The target is an SLH domain protein from Treponema, and the sequence shown may cover just one domain of it. The binding site is a mostly helical surface that mixes hydrophobic side chains with polar and charged ones.

Target sequence: MKKMCVLPAVFVLCVTAYAQRADFVTRLIAADKATYGEVCYLSAVYQGFVGENASYEDALHALVQKGQVNFRADVNGAVTLQELSWLMAKLWDIKGGLMYRATKQSARYTFRQFKVDGILPATADPSKKASGSDVLNMYTACLRTYGGAE

Starting design, a helical minibinder of 90 residues: SPEAERKARRIEQNRRAFLAFLENAEDPETKRMSPDEKARRAWRLLRDVGVDVDYVELEDLREAFANSKTATTAAWKLGGILSRVDEAQQ

Co-folded model of the target and the binder:
């Protein structure tokens, strides 16, 4: 009667599955510079284009196929605040929460609209390389501002 | 360095917070709870792992459970909450 052996195996499987999700978000929070892979993963999972176990490359490719990311984007490349604003705006346009023309015009106009809407500080630099905290803060601010009935 | 050690401690605390949150959110009994009940349970879990819950709005947790299709989507929202806690402690 060795119930202890069964418990360690089940515990390892549960921790491994949750650890993958936890590792992504905790590493993103701590990242000085977020990558296209990380941002595309968050976006593609949110939009339902890929599963939660998808690679960063799969997520990036899915967004490229949807016309949301340039095919030349480097999965390991840094993302500027202006580029991040463009990618974030695509989430709400697709989910039906954001209907105005800022997301159709350009990344430059989207970034300016985000400053007007309070998503970004008025002093935000569009060429700043976004931190992982910038990604999560922008995501949650956009969700509150554009995400519909919440 | 003292700064690097402090950052590493916050990373590990946040990791434990996410693990506790995700395990709880996937629990069938928790899935049957109202968003308010889920939020209060999550708040206690965050406190128990050492998060400074004075900077955690209960309504933000409730919104994460009420408006998220999956536990992973709710975890993205928790990431924003924990990022704000980290910033408030700087």
């Amino acid at each position: 009667m060795k119930k202890m052996c069964v418990l360690p195996a089940v515990f390892v499987l549960c921790v491994t599955a949750y650890a993958q999700r936890a590792d992504f978000v905790t590493r993103l929070i701590a990242a000085d510079k977020a990558t296209y892979g990380e941002v595309c993963y968050l976006s593609a999972v949110y939009q339902g284009f890929v599963g939660e176990n998808a690679s960063y490359e799969d997520a990036l490719h899915a967004l490229v196929q949807k016309g949301q990311v340039n095919f030349r984007a480097d999965v390991n490349g840094a993302v500027t605040l202006q580029e991040l604003s463009w990618l974030m705006a695509k989430l709400w346009d697709i989910k039906g929460g954001l209907m105005y023309r800022a997301t159709k015009q350009s990344a430059r106009y989207t970034f300016r609209q985000f400053k007007v809407d309070g998503i970004l500080p008025a002093t935000a630099d569009p060429s700043k390389k976004a931190s992982g905290s910038d990604v999560l803060n922008m995501y949650t601010a956009c969700l509150r501002t554009y995400g519909g009935a919440e | 360095s003292p700064e690097a050690e402090r950052k590493a401690r916050r990373i590990e605390q946040n990791r434990r917070a996410f693990l506790a949150f995700l395990e709880n959110a996937e629990d069938p009994e928790t899935k049957r709870m109202s968003p308010d009940e889920k939020a209060r349970r999550a708040w206690r879990l965050l406190r128990d792992v050492g998060v400074d819950v004075d900077y955690v709005e209960l309504e933000d947790l409730r919104e994460a459970f009420a408006n998220s299709k999956t536990a992973t989507t709710a975890a993205w929202k928790l990431g924003g909450i924990l990022s704000r806690v980290d910033e408030a402690q700087q």

All structures and outcomes here are computed predictions, not laboratory measurements. Each trial makes substitutions in the best binder so far, the incumbent, and is judged against it.

## Trial 1

Q: How does K7->M/E26->R alter the interaction with the target?

A: The predicted interaction is diminished. In binder helix 1, K7 rests against target A30 and hydrogen-bonds to its backbone, while E26 lies against target Y18. Methionine cannot donate that hydrogen bond, which may matter, but the variant has no reliable docked structure and neither substitution can be blamed alone. The starting design stays.

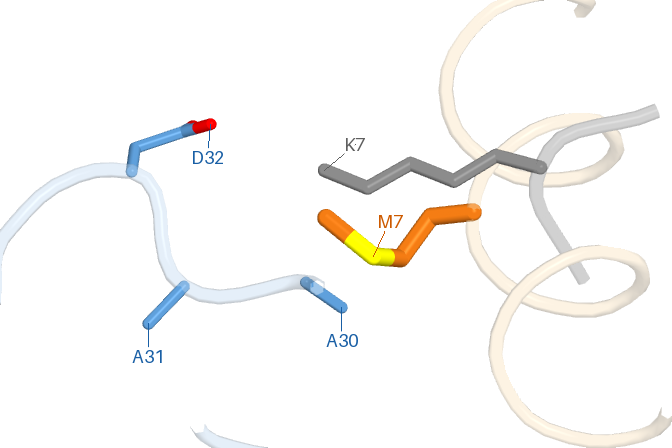
K7->M overlaid on the earlier pose near target A30, A31 and D32, with the old side chain gray, the new one orange and target residues blue. Each close-up shows one of several predicted models, with close polar atoms joined by dashes; the text goes by what most predictions agree on, which may be fewer bonds.

## Trial 2

Q: Does G79->S affect binding?

A: It seems to: predicted binding weakens, and glycine stays. G79, in binder helix 5, grazes target V25, I29 and L136. The variant's placement is uncertain, but this close, hydrophobic spot probably has little room for a side chain.

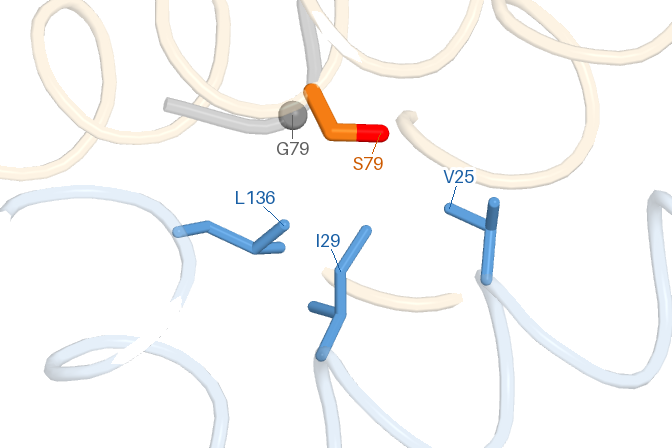
G79->S beside target V25, I29 and L136.

## Trial 3

Q: Is E23->R/E63->L deleterious to binding?

A: No; it is predicted to be advantageous, and both substitutions enter the incumbent. In binder helix 1, R23 only brushes target Y18, against which E23 rested. In helix 4, L63 leans on target R144, where E63 had no consistent contact.

Elsewhere, binder N67 meets target L143, binder T73 gains a backbone hydrogen bond with target Y139, and binder R84 nears the like-charged target R144. Binder K7 loses its hold on target A30, and binder E26 its packing against target Y18. This trial alone cannot say which substitution helps.

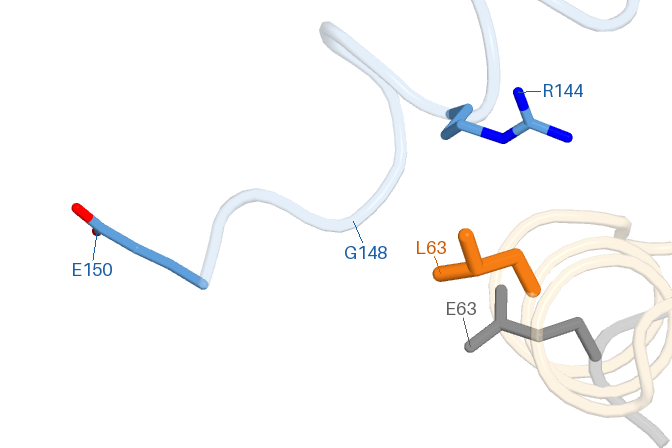
E63->L with target R144, G148 and E150.

## Trial 4

Q: What effect does E26->D have on affinity?

A: Predicted affinity decreases, so E26 stays. This helix 1 glutamate forms a salt bridge with target R21. The shorter aspartate keeps the bridge and adds packing and a hydrogen bond with target Y18, so the contacts do not explain the decline.

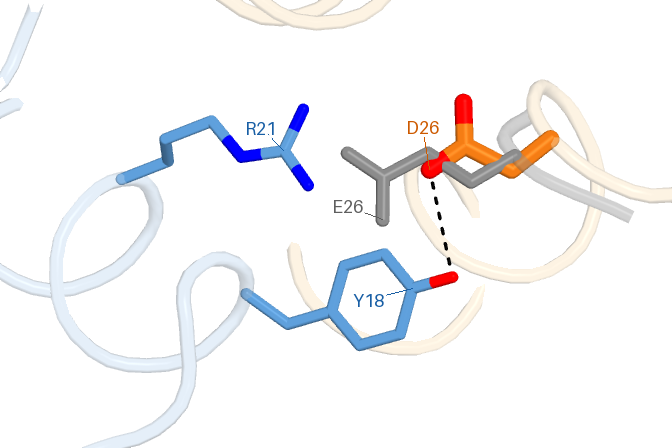
E26->D beside target Y18 and R21.

## Trial 5

Q: How does K7->R alter the interaction?

A: It leaves the modelled interaction about the same, and the incumbent stands. Binder K7 now only grazes target A30, whereas arginine hydrogen-bonds to that residue's backbone. Such a bond may be worth little if water can satisfy both partners equally well.

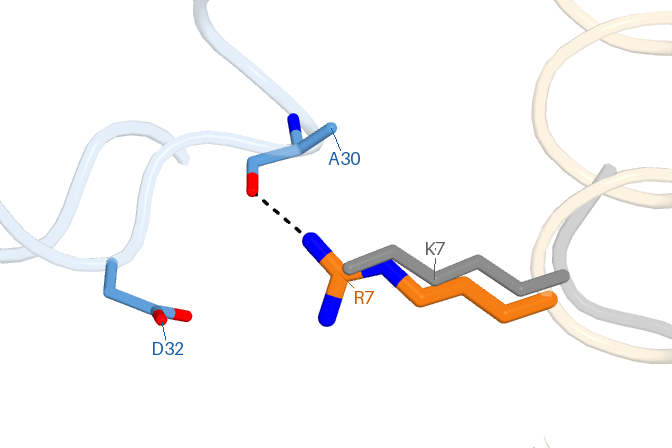
K7->R near target A30 and D32.

## Trial 6

Q: Does D60->W affect binding?

A: It seems to: predicted binding weakens greatly. D60, in binder helix 4, forms a salt bridge with target R144. Tryptophan removes the charge and adds bulk, either of which could explain why no dependable complex emerges. D60 is retained.

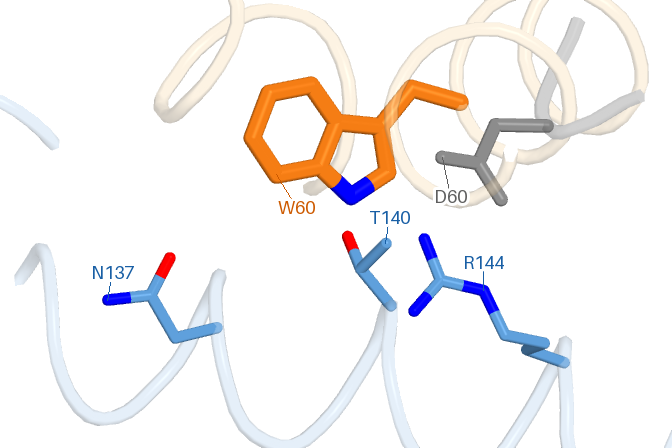
D60->W overlaid on the earlier pose, with target N137, T140 and R144.

## Trial 7

Q: Is G80->V deleterious to binding?

A: Yes, it is predicted to be severely deleterious, and it is dropped. G80, in binder helix 5, lightly touches target L136, N137 and T140. The variant cannot be placed with confidence, plausibly because branched valine prevents the helices from lying so close.

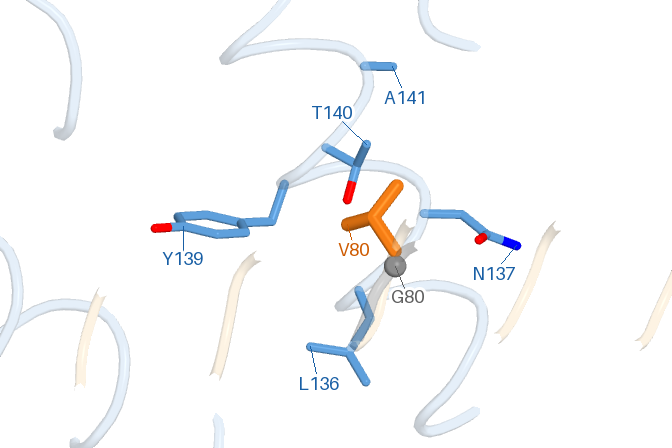
G80->V overlaid on the earlier pose, with target L136, N137, Y139, T140 and A141.

## Trial 8

Q: What effect does R23->W/G79->W have on affinity?

A: Predicted affinity decreases sharply, and the incumbent stands. Binder R23 brushes target Y18, and binder G79 skims target V25, I29 and L136. With both tryptophans, the binder finds no reliable position. Since even serine is unfavorable at 79, crowding there is a likely cause, though W23 may contribute.

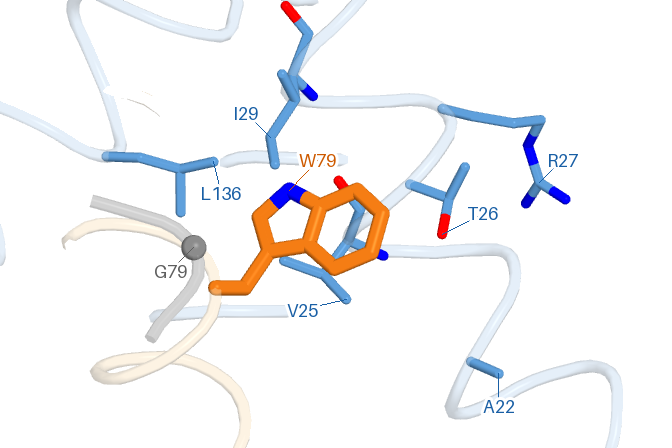
G79->W overlaid on the earlier pose, with target residues including V25, I29 and L136.

## Trial 9

Q: How does L63->E alter the interaction?

A: The predicted interaction is enhanced, making this the incumbent. Glutamate in binder helix 4 lies along target R144 as leucine did, and adds a salt bridge that probably explains the gain. This restores the starting residue, although it had no steady contact in that design. Only E23->R now separates the incumbent from the start, which points to arginine as the useful part of trial 3.

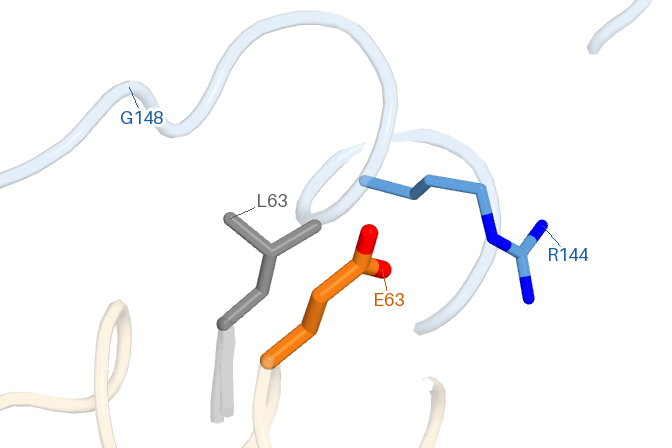
L63->E with target R144 and G148.

## Trial 10

Q: Does T73->L/G79->V affect binding?

A: It seems to: modelled binding weakens greatly, and neither substitution is kept. In binder helix 5, T73 sits against target Y46 and has a backbone hydrogen bond with target Y139, while G79 grazes target I29 and L136. The variant gives no trustworthy arrangement. Crowding at 79 again fits, but the effect of the larger leucine at 73 cannot be separated from it.

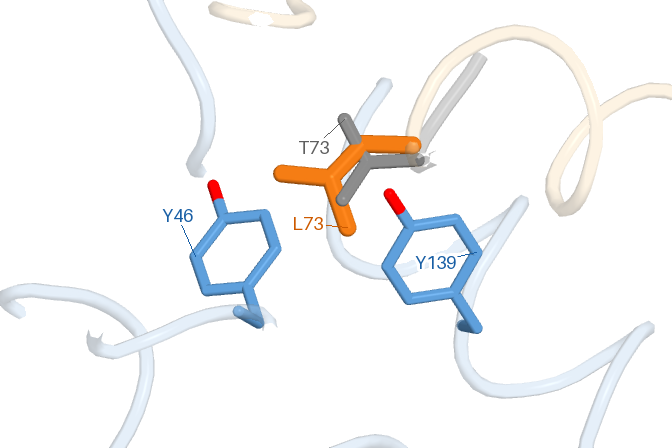
T73->L overlaid on the earlier pose, with target Y46 and Y139.

## Trial 11

Q: Is R23->E/G80->A deleterious to binding?

A: Yes, it is predicted to be deleterious, so the incumbent stays. Binder R23 now rests against target Y18, which E23 hardly reaches. Binder A80 presses on target L136 and T140, which glycine only skimmed.

Binder K69 gains contact with target E150, but binder L22 leaves target A22, binder N67 leaves target L143, and binder E26 loses its salt bridge with target R21. The added methyl may shift the binder, although giving up R23 could also account for the decline.

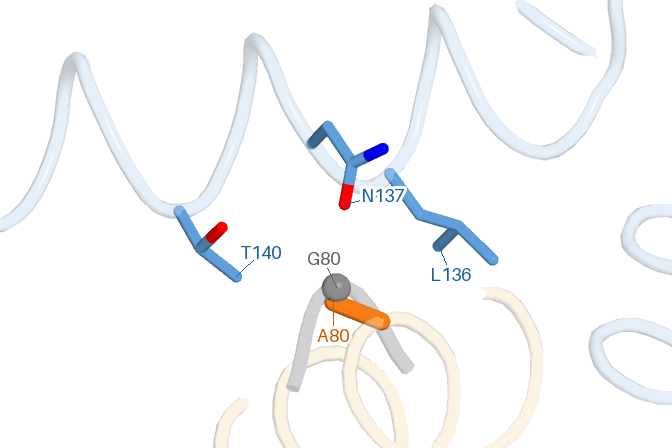
G80->A beside target L136, N137 and T140.

## Trial 12

Q: What effect does W76->L have on affinity?

A: Computed affinity decreases steeply, and W76 stays. This helix 5 tryptophan fills a hydrophobic pocket of target F24, V25, L42, V45, Y46 and Y139. Leucine reaches only L42 and Y139, probably leaving the pocket underfilled. Binder F18 also loses target I29, and binder L22 loses target R21 and A22. New contacts from binder K7 to target A30 and D32 do not compensate.

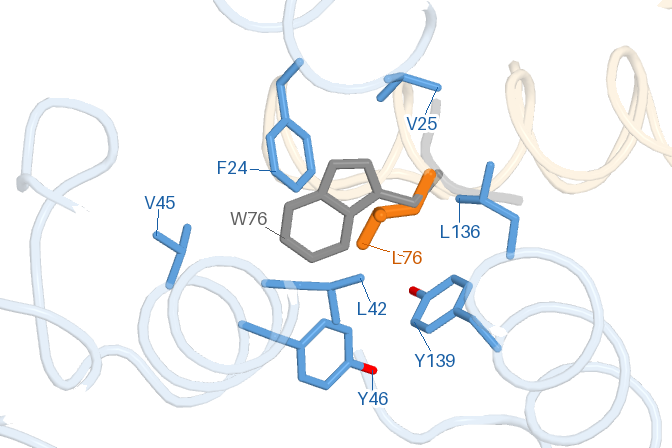
W76->L among target F24, V25, L42, V45, Y46, L136 and Y139.

## Trial 13

Q: How does N67->Y alter the interaction?

A: The predicted interaction is greatly enhanced, and the variant becomes the incumbent. In binder helix 4, N67 touches only target L143, while tyrosine also covers target G147 and G148. Glycines leave the backbone exposed, and a flat ring lying across it probably buries more surface. The gain comes despite a lost hydrogen bond between binder S83 and target S133.

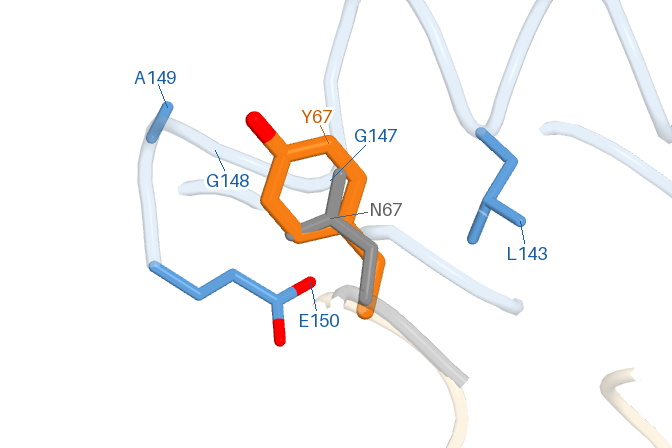
N67->Y with target L143, G147, G148, A149 and E150.

## Trial 14

Q: Does L19->E/W76->Y affect binding?

A: It doesn't appear to: predicted binding is about the same, and the incumbent stands. In binder helix 1, L19 touches target Y18, A19 and A22, of which glutamate keeps only A19. In the target's pocket, binder Y76 retains F24, L42 and Y139, loses V45 and Y46, and picks up V25, so its ring may be an adequate replacement. Binder R84 gains a hydrogen bond to target T140, while binder R15 loses its salt bridge with target D23.

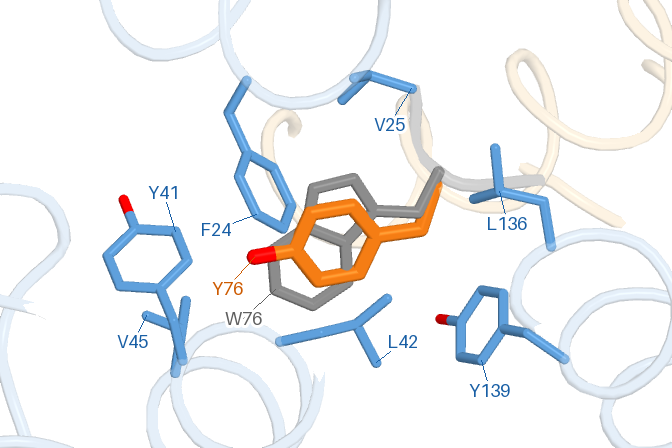
W76->Y among target F24, V25, Y41, L42, V45, L136 and Y139.

## Trial 15

Q: Is A71->F deleterious to binding?

A: Yes, strongly so in the prediction, and alanine stays. A71, in binder helix 5, has no consistent target contact, yet the variant cannot be docked reliably. The contacts offer no explanation, though a bulky ring might disturb the binder's own packing or its approach to the target.

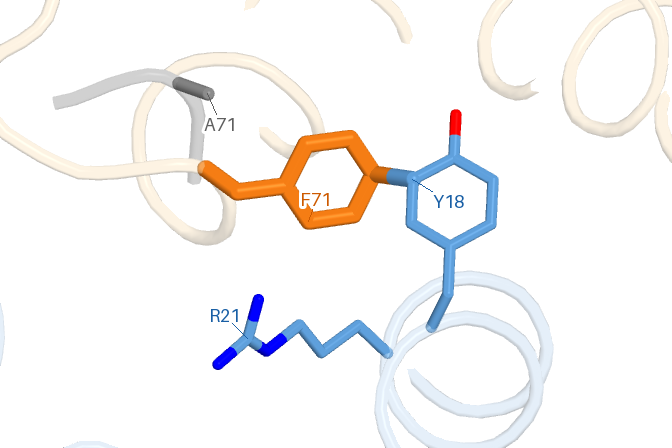
A71->F with target Y18 and R21.

## Trial 16

Q: What effect does F18->Q/E63->Q have on affinity?

A: There is no discernible effect on predicted affinity, and neither substitution is adopted. In binder helix 1, F18 covers target A22, V25, T26 and I29, and glutamine keeps the first two. Binder Q63 still lies against target R144 but loses the salt bridge, and binder R84 approaches that same positive charge. The remaining packing may suffice with D60 and Y67 in place.

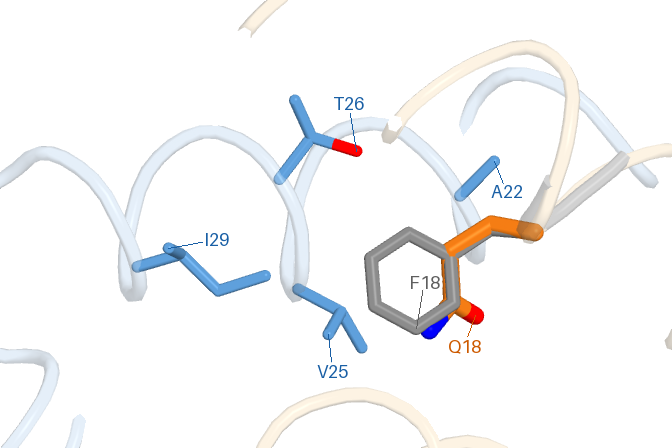
F18->Q beside target A22, V25, T26 and I29.

## Trial 17

Q: How does Y67->S/W76->F alter the interaction?

A: The predicted interaction is greatly diminished, and the incumbent stays. Binder S67 loses target G147 and G148 and scarcely reaches L143. Binder F76 keeps most pocket contacts, trading target Y46 for V25. Binder T73 loses its backbone hydrogen bond with target Y139, binder E26 settles against target Y18, and binder K77 moves away from target R144. Trial 13 makes the loss of Y67 the likelier cause, but F76 is not tested alone.

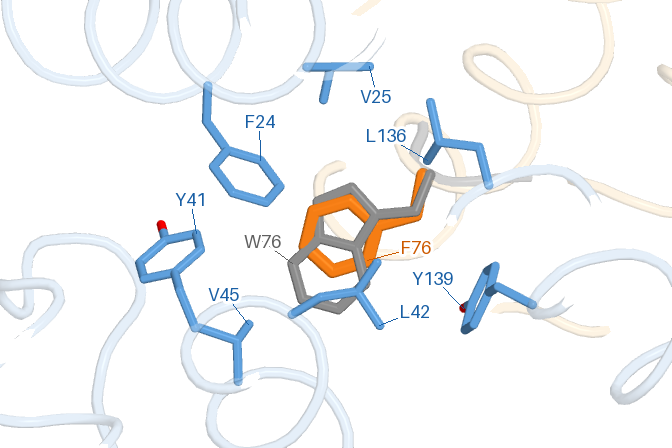
W76->F among target F24, V25, Y41, L42, V45, L136 and Y139.

## The best design

The best design comes from trial 13 and carries E23->R/N67->Y relative to the start. It is predicted to bind far better, with a confidently modelled interface.

Final sequence: SPEAERKARRIEQNRRAFLAFLRNAEDPETKRMSPDEKARRAWRLLRDVGVDVDYVELEDLREAFAYSKTATTAAWKLGGILSRVDEAQQ

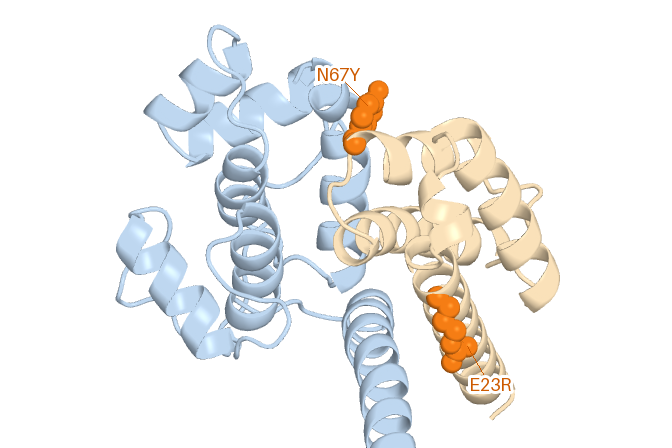
The final complex, with the target pale blue, the binder pale orange and the side chains that differ from the start as orange spheres.

## What this target wants

The predictions favor two aromatic anchors on the binder. Tyrosine at 67 lies across target L143, G147 and G148, and a large ring at 76 fills the pocket around target F24, L42 and Y139. Tryptophan suits that pocket, tyrosine is tolerated in one paired trial, and leucine does far worse.

They also favor acidic side chains facing target R144, with aspartate at binder 60 and glutamate over leucine at 63, although glutamine at 63 is tolerated alongside Q18. In binder helix 1, they prefer arginine to glutamate at 23, near target Y18, and glutamate to aspartate at 26, near target R21. Binder positions 18 and 19 supply packing but accept polar residues in the pairs tried.

The main thing to avoid is added bulk at the small residues of binder helix 5. Every variant that enlarges A71, G79 or G80 is predicted to bind less well, and the two glycines probably let that helix lie close against the target.